Engineer: The target is a tail assembly chaperone from Alphaproteobacteria, and the binder is an antibody Fv. What surface does it cover?

Target sequence: MADRTFTITKDGDEIPVIYTDDVLSEFRENKVALVDAEIETLRDRLFDRDDPPADAPRGADTRLGIVGPLIMEALDEGKETVVAQCVLWLAARHPEITGLEIFFGQFRYVSTAGADGASSMVH

Starting design: VH: EVQLVESGGGLVQPGGSLRLSCAASGFTISSYNIHWVRQAPGKGLEWVASIKPSGGSTSYADSVKGRFTISADTSKNTAYLQMNSLRAEDTAVYYCARSAVIFVKPGGTIGNARIDYWGQGTLVTVSS VL: DIQMTQSPSSLSASVGDRVTITCRASQSIGDDLAWYQQKPGKAPKLLIYSGSSLQSGVPSRFSGSRSGTDFTLTISSLQPEDFATYYCQQYYSTPRTFGQGTKVEIK

Backbone model:
Amino acid sequence: MADRTFTITKDGDEIPVIYTDDVLSEFRENKVALVDAEIETLRDRLFDRDDPPADAPRGADTRLGIVGPLIMEALDEGKETVVAQCVLWLAARHPEITGLEIFFGQFRYVSTAGADGASSMVH
Amino acid sequence: EVQLVESGGGLVQPGGSLRLSCAASGFTISSYNIHWVRQAPGKGLEWVASIKPSGGSTSYADSVKGRFTISADTSKNTAYLQMNSLRAEDTAVYYCARSAVIFVKPGGTIGNARIDYWGQGTLVTVSS
Amino acid sequence: DIQMTQSPSSLSASVGDRVTITCRASQSIGDDLAWYQQKPGKAPKLLIYSGSSLQSGVPSRFSGSRSGTDFTLTISSLQPEDFATYYCQQYYSTPRTFGQGTKVEIK
Repeated sequence: MADRTFTITKDGDEIPVIYTDDVLSEFRENKVALVDAEIETLRDRLFDRDDPPADAPRGADTRLGIVGPLIMEALDEGKETVVAQCVLWLAARHPEITGLEIFFGQFRYVSTAGADGASSMVH
Repeated sequence: EVQLVESGGGLVQPGGSLRLSCAASGFTISSYNIHWVRQAPGKGLEWVASIKPSGGSTSYADSVKGRFTISADTSKNTAYLQMNSLRAEDTAVYYCARSAVIFVKPGGTIGNARIDYWGQGTLVTVSS
Repeated sequence: DIQMTQSPSSLSASVGDRVTITCRASQSIGDDLAWYQQKPGKAPKLLIYSGSSLQSGVPSRFSGSRSGTDFTLTISSLQPEDFATYYCQQYYSTPRTFGQGTKVEIK
């Protein structure tokens, strides 16, 4: 059973989040749908009265705009279990995302890049 | 790159005191557990103390409890080991080391992680 | 406290030999065991974690395995640079405890 690492970089400093394939499988089976619902409820409440996020890529999962800020807030508050749940959700729903960069109060997801051009990015 | 540099070792008489420093670079200590591990001459490794700097949580080996205090100054990116009431059996090379804070176990709880980096050590000799 | 009983305490081997070192935990620790290499005058270096996971940058001739509370470090073909002392460490619970070490000498 191999360990997996999701790397959060905050202002240049790495914060590893380490989990196993078993932990991810357990999360997929038992928790991912509940976390989906929590994220979707928050997304819908936040954008209820406002225009949709204008900078969301076409076809992008709008929940990604919620999860990044949740991780940032949880890190600032020392809530490591919340960080872990958000990371497991990303691993379950977006396995191509391997990290998160945080700088100047903003964030960007880190995705795999393929040697055979763009077609490998989604793995 | 990740580095841990210990300092403050030296010769001290029994009953004396000494403060070790562990200066970290290439990472922020608030994101890691910091450990002190010692090795007496010709002997094996013994864990001494740990701190989680973000929460201030500490733990100690029974052999040093009440005599040693681990601390951290996140603004200086440095951990410390204050050693009081030193004994001859405290003579050792003292290593600073780190482990990740966020290691997710089955059931979703946060567990202990391996030590992945060590400093080069500082020698403490307790002798008359 | 969890005791780690490591054996042998020392061994001599030739370049190319298969070397096996064992470590037994006094109680269940799951897979929370690491193997470290220490060369004279240097700090320990992580080789294996989670019982069998190879640390990045470590040659593939090193491997770890578990059977219950018994853990094994294997060097499939000993090299001259593998002359060192090897330690296991459990990190299941505090205090983190080490085996007594195994000194590997090259004939």

Analyst: It covers the target's N-terminal loop, the strand from Asp13 to Tyr19, and helical patches around Val23 and Glu80, a surface that mixes hydrophobic and acidic side chains. All structures and binding effects here are inferred by computation, and none is measured.

Binder residues carry HC for the heavy chain or LC for the light chain, and the rest belong to the target. Numbering is sequential along each chain. Each trial is compared with the parent, the best design up to that point.

Engineer: What does HC K105Y, in CDR-H3, do?

Analyst: Predicted affinity is much lower. HC Lys105 only grazes the target's Val23, and with tyrosine the binder has no reliably placed pose. So faint a contact does not explain the loss, though a bulky ring may suit the loop's shape less than a flexible lysine.

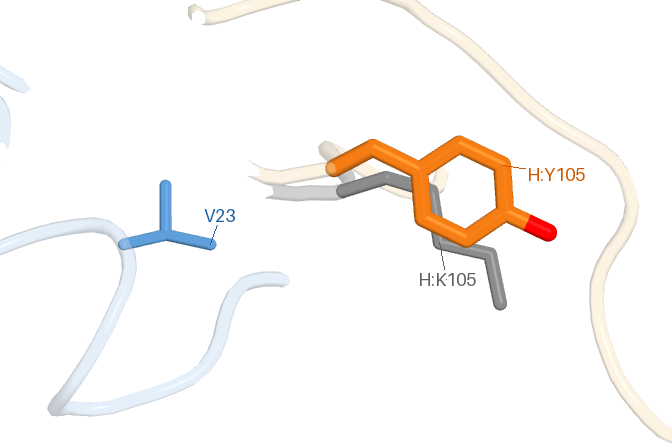
HC K105Y beside the target's Val23, with the old side chain gray, the new one orange and target residues blue. Only one of the repeated predictions is pictured each time, with dashes for its possible hydrogen bonds; the text follows the consensus of the predictions, so the two can differ.

Engineer: And HC G108L, further along that loop?

Analyst: It underperforms in silico. HC Gly108 sits just within reach of the target's Thr81, and the leucine variant's placement is uncertain. The loop may need glycine's backbone freedom here, or lack room for a side chain. The starting design remains the parent.

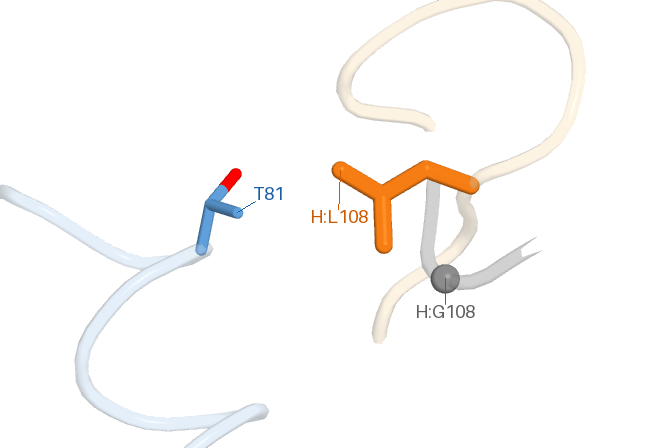
HC G108L near the target's Thr81, with the variant laid onto the earlier design's pose.

Engineer: What about LC P95L, in CDR-L3?

Analyst: The modelled interface improves greatly, and this becomes the parent. Neither proline nor leucine keeps a stable contact with the target, so contacts give no explanation. Removing proline's ring frees the backbone, which might change how CDR-L3 supports the neighbouring heavy-chain loops.

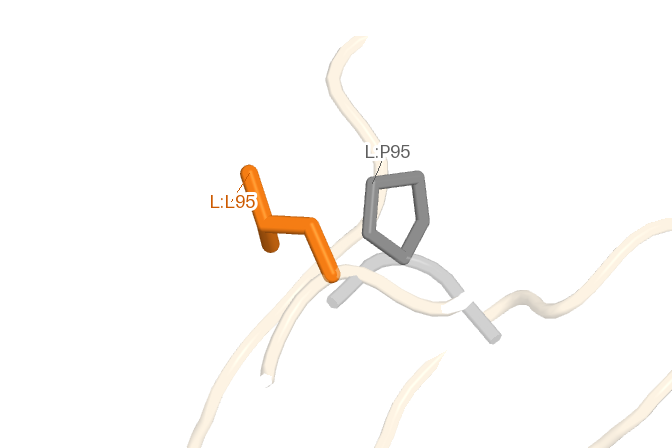
LC P95L, with no target residue close enough to be drawn.

Engineer: How does HC I102V, in CDR-H3, fare?

Analyst: It is predicted to be very harmful. HC Ile102 rests against the target's Val17 and Glu80, while its backbone hydrogen-bonds to that of Ile18. Valine is only one carbon smaller, yet it yields no dependable pose. Isoleucine's extra reach may help seat the loop between strand and helix.

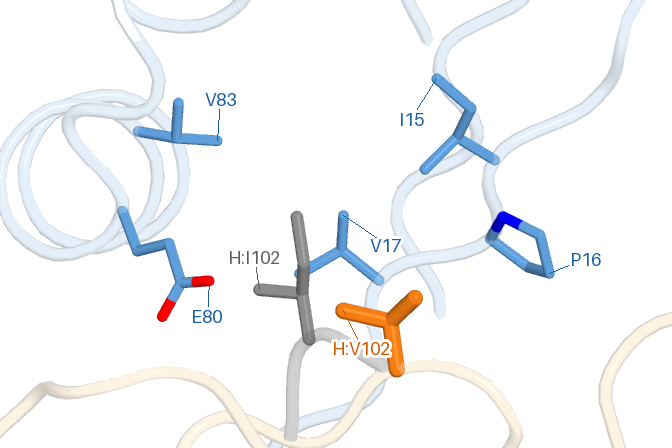
HC I102V among the target's Ile15, Pro16, Val17, Glu80 and Val83.

Engineer: What happens with LC Y49F, in the framework?

Analyst: It is predicted to be harmless, with no clear gain, so the parent stays. LC Tyr49 lies against the target's Asp3 and hydrogen-bonds to its backbone. Phenylalanine keeps the packing but lacks the hydroxyl and loses the bond, which suggests that the bond contributes little.

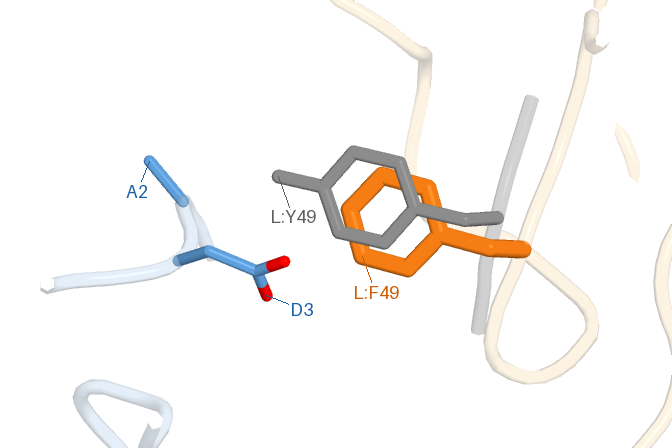
LC Y49F next to the target's Ala2 and Asp3.

Engineer: And HC A113G, near the end of CDR-H3?

Analyst: It outperforms the parent in silico and is carried forward along with LC P95L. Neither alanine nor glycine holds a lasting contact with the target, so the effect is presumably indirect. Extra flexibility at the base of the loop could help the rest of it settle.

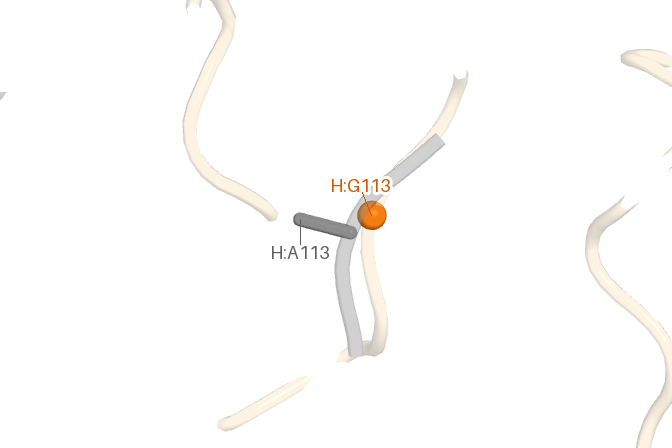
HC A113G, with no target residue near enough to show.

Engineer: What does HC I102W do?

Analyst: Predicted affinity is lower. In this parent, HC Ile102 nestles against the target's Val17, Glu80 and Val83. Tryptophan keeps those contacts and the backbone bond to Ile18, and also reaches Ile15 and Leu75. Elsewhere, HC Val104 gains Leu88 and HC Ile110 gains Ala84, but HC Thr28 lets go of Asp13 and HC Val101 leaves Glu80.

The large ring seems to fit at its neighbours' expense. Since valine also fares worse, the site appears to favor isoleucine's size.

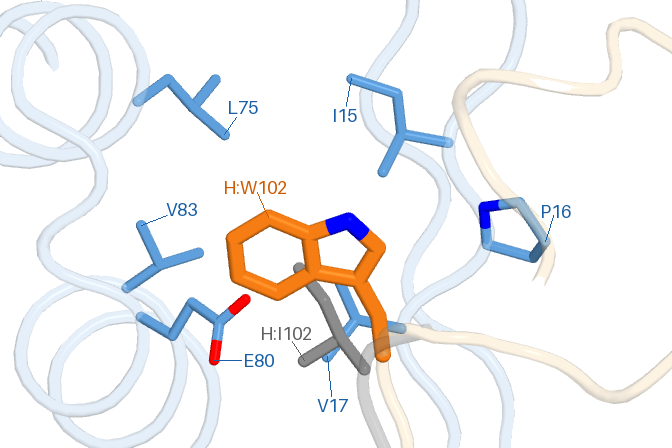
HC I102W among the target's Ile15, Pro16, Val17, Leu75, Glu80 and Val83.

Engineer: How about HC I110G, also in CDR-H3?

Analyst: The modelled interface deteriorates sharply. HC Ile110 leans on the target's Glu80 and Thr81, whereas glycine offers only a backbone hydrogen bond to Thr81. The binder shifts, losing the salt bridge from HC Lys52 to Glu80 and the hold of HC Thr28 on Asp13.

New contacts form, from HC Ser54 to Asp13, HC Ala100 to Ile18 and HC Val104 to Leu88, but evidently do not compensate. The isoleucine probably braces the loop against the helix.

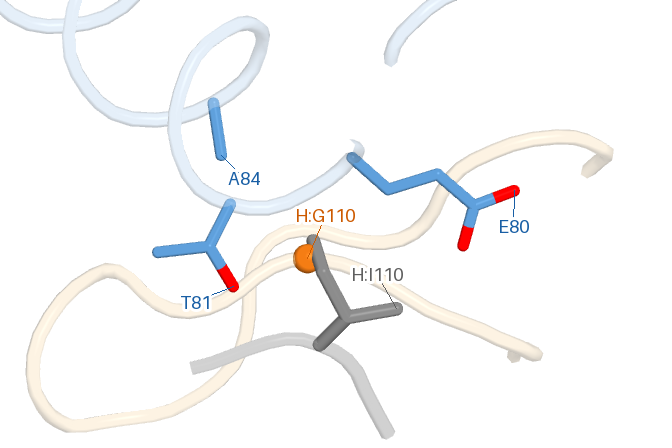
HC I110G beside the target's Glu80, Thr81 and Ala84.

Engineer: What comes of HC Y32R, in CDR-H1?

Analyst: It underperforms in silico by a wide margin. HC Tyr32 packs against the target's Pro16, a favorable kind of pairing between an aromatic face and a proline ring. Arginine gives that up and merely brushes Thr5 and Ile18. The hydrogen bond from LC Ser53 to the backbone of the target's Met1 also disappears.

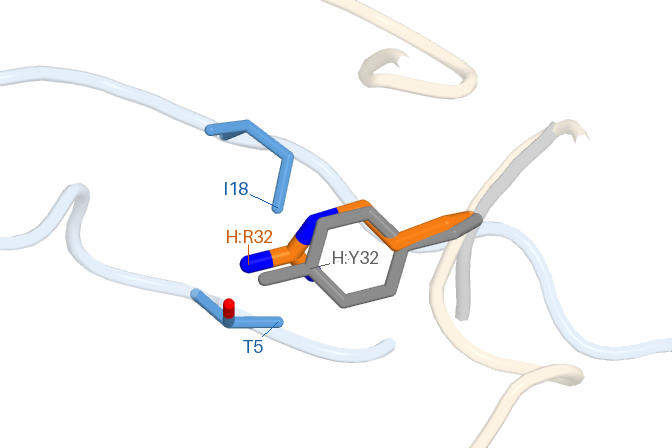
HC Y32R near the target's Thr5 and Ile18, with the old binder laid onto the new pose.

Engineer: And HC R114Y, at the base of CDR-H3?

Analyst: That edit is predicted to be harmful. HC Arg114 forms a salt bridge with the target's Asp3. Tyrosine still hydrogen-bonds to the aspartate, but a neutral partner probably cannot replace the attraction of opposite charges.

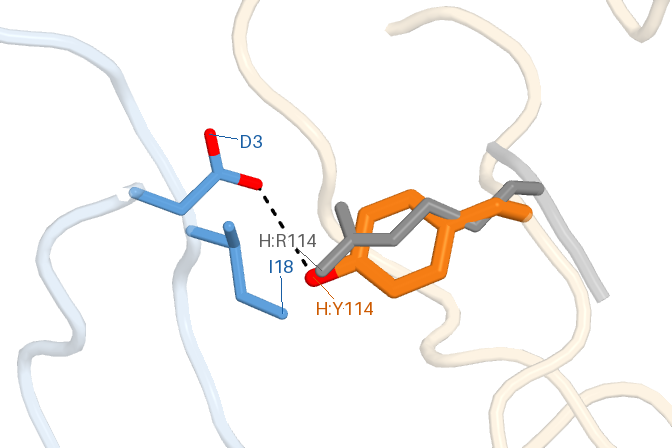
HC R114Y with the target's Asp3 and Ile18.

Engineer: What does HC Y32T do?

Analyst: Predicted affinity falls a long way. The packing of HC Tyr32 on the target's Pro16 is lost, and the short threonine finds no consistent partner. A long, charged residue and a small, polar one both fare badly here, which points to the ring contact as the thing that matters.

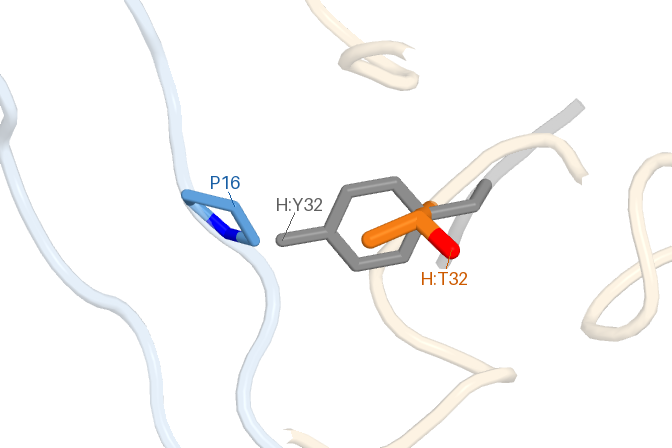
HC Y32T beside the target's Pro16.

Engineer: What about its neighbour, HC S31K?

Analyst: The modelled interface deteriorates severely. HC Ser31 hydrogen-bonds to the backbone of the target's Glu14 and touches Ile15. Lysine keeps the Ile15 contact, but loses the bond and brings its positive charge close to the target's Lys10. Both effects probably count, and this trial cannot separate them.

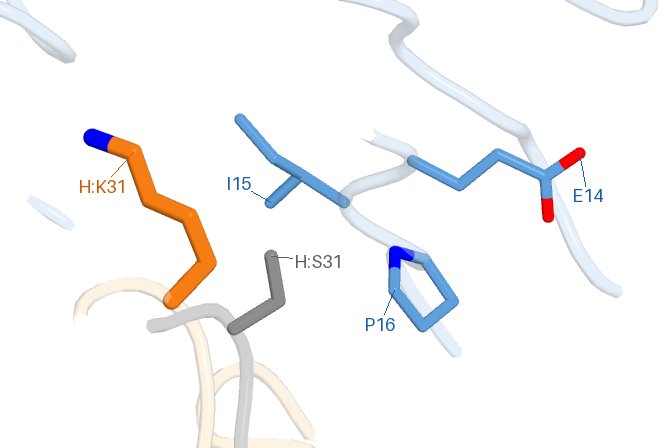
HC S31K along the target's Glu14, Ile15 and Pro16.

Engineer: How does LC Y49V fare?

Analyst: Predicted affinity is about unchanged, and the parent is kept. Valine loses the tyrosine's hydrogen bond to the backbone of the target's Asp3 and hardly reaches that residue at all. Taken with the phenylalanine result, this suggests that neither hydroxyl nor ring is essential.

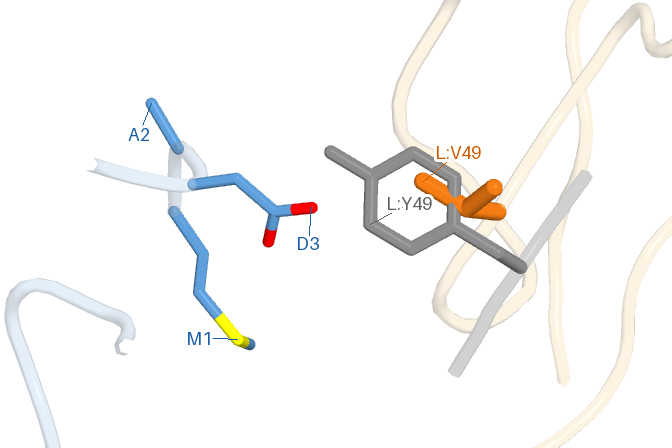
LC Y49V near the target's Met1, Ala2 and Asp3.

Engineer: And HC P106A, in the middle of CDR-H3?

Analyst: It performs on a par with the parent in silico and is not adopted. Proline and alanine both just skim the target's Val23 and Glu26. HC Val104 loses its packing on Val23 at no evident cost, and the loop does not seem to need proline's rigidity here.

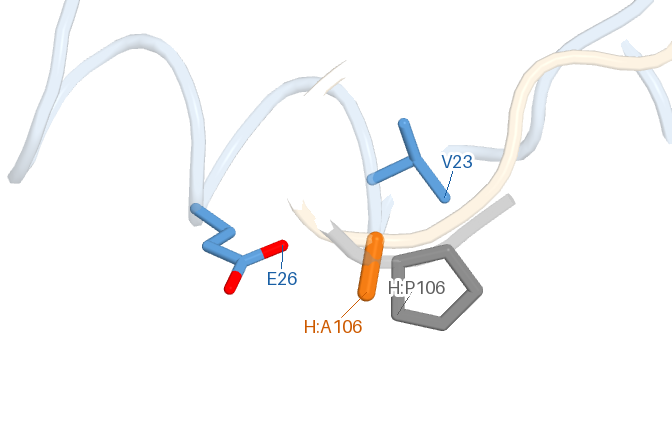
HC P106A beside the target's Val23 and Glu26.

Engineer: What happens with HC S30D, in CDR-H1?

Analyst: The modelled interface is essentially as good as before, so the parent stands. Neither serine nor aspartate engages the target steadily. The added negative charge seems to be tolerated despite the target's Asp13 nearby, perhaps because it can face solvent.

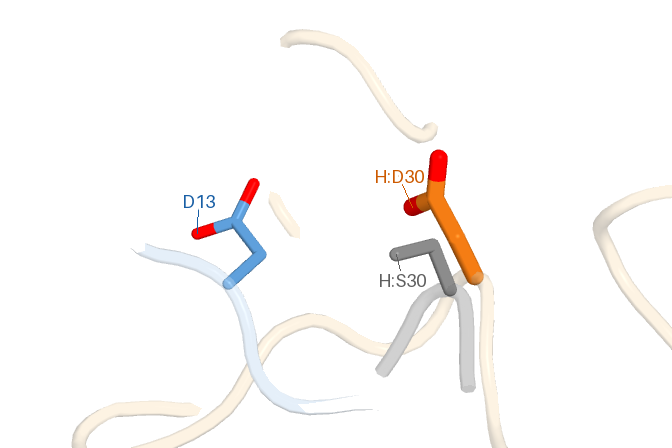
HC S30D in the vicinity of the target's Asp13.

Engineer: What about HC G107N, in CDR-H3?

Analyst: It is predicted to be strongly harmful. The backbone of HC Gly107 hydrogen-bonds to the target's Glu26 and Lys31, and with asparagine only the bond to Lys31 survives. Glycine probably permits a turn or a close approach that a side chain disturbs.

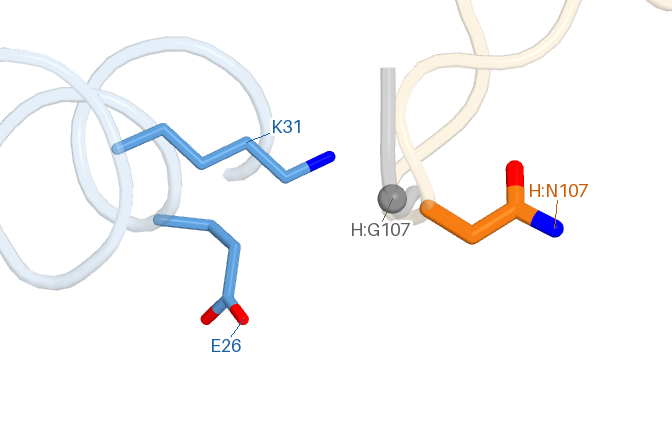
HC G107N with the target's Glu26 and Lys31.

Engineer: And HC F103L, in the same loop?

Analyst: Predicted affinity is lower. HC Phe103 lies against the target's Ile18, and so does leucine, so a change of partner does not account for the result. The broader, flatter ring may cover that hydrophobic side chain more completely.

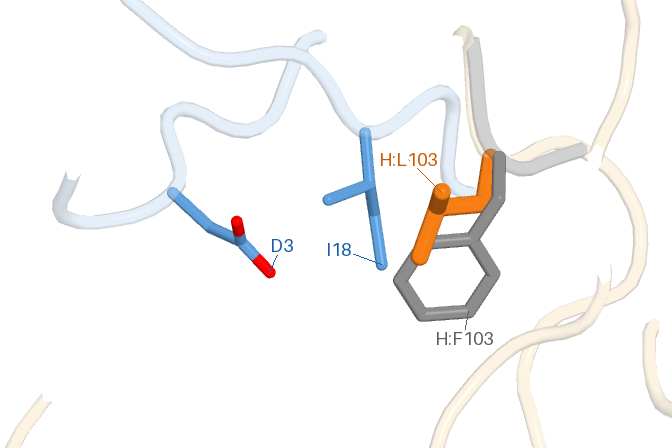
HC F103L near the target's Asp3 and Ile18.

Engineer: Which design comes out best overall?

Analyst: The one carrying LC P95L and HC A113G. It far outperforms the starting design in silico, and its interface is modelled with confidence, although neither edited residue makes steady contact with the target.

Final design: VH: EVQLVESGGGLVQPGGSLRLSCAASGFTISSYNIHWVRQAPGKGLEWVASIKPSGGSTSYADSVKGRFTISADTSKNTAYLQMNSLRAEDTAVYYCARSAVIFVKPGGTIGNGRIDYWGQGTLVTVSS VL: DIQMTQSPSSLSASVGDRVTITCRASQSIGDDLAWYQQKPGKAPKLLIYSGSSLQSGVPSRFSGSRSGTDFTLTISSLQPEDFATYYCQQYYSTLRTFGQGTKVEIK

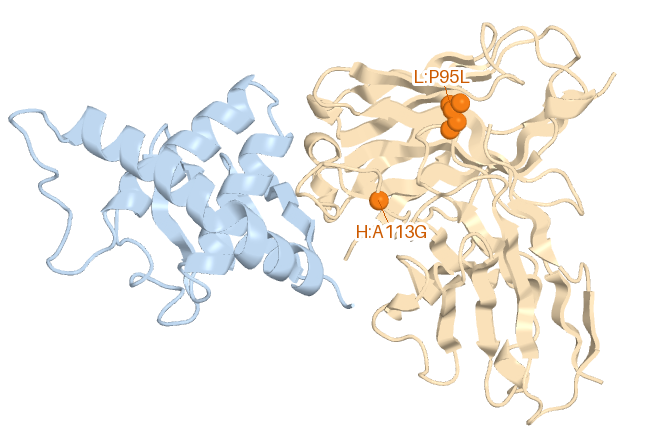
The whole final complex, with the target pale blue, the binder pale orange and the side chains that differ from the start as orange spheres.

Engineer: So what does this target want from a binder?

Analyst: The predictions favor a CDR-H3 whose backbone pairs with the target's Ile18 through HC Ile102 and HC Val104, with hydrophobic side chains of well-matched size. That means isoleucine at HC 102 between Val17 and the Glu80 helix, an aromatic ring at HC 103 over Ile18, and isoleucine at HC 110 against Glu80 and Thr81. They also favor keeping lysine at HC 105 and glycine at HC 107 and HC 108.

Around that core, they favor tyrosine at HC 32 on Pro16, a small hydrogen-bonding residue at HC 31, and a positive charge at HC 114 for Asp3. HC Lys52 with Glu80 and HC Thr28 with Asp13 also belong to the modelled interface, though no trial edits them. LC 49, HC 30 and HC 106 tolerate the replacements tried, and the predicted gains come from leucine at LC 95 and glycine at HC 113, outside the direct contacts.

The changes to avoid, by these predictions, are shrinking or enlarging HC Ile102, stripping side chains from the packing positions, adding bulk at HC 105, 107 or 108, and placing a positive charge near the target's Lys10.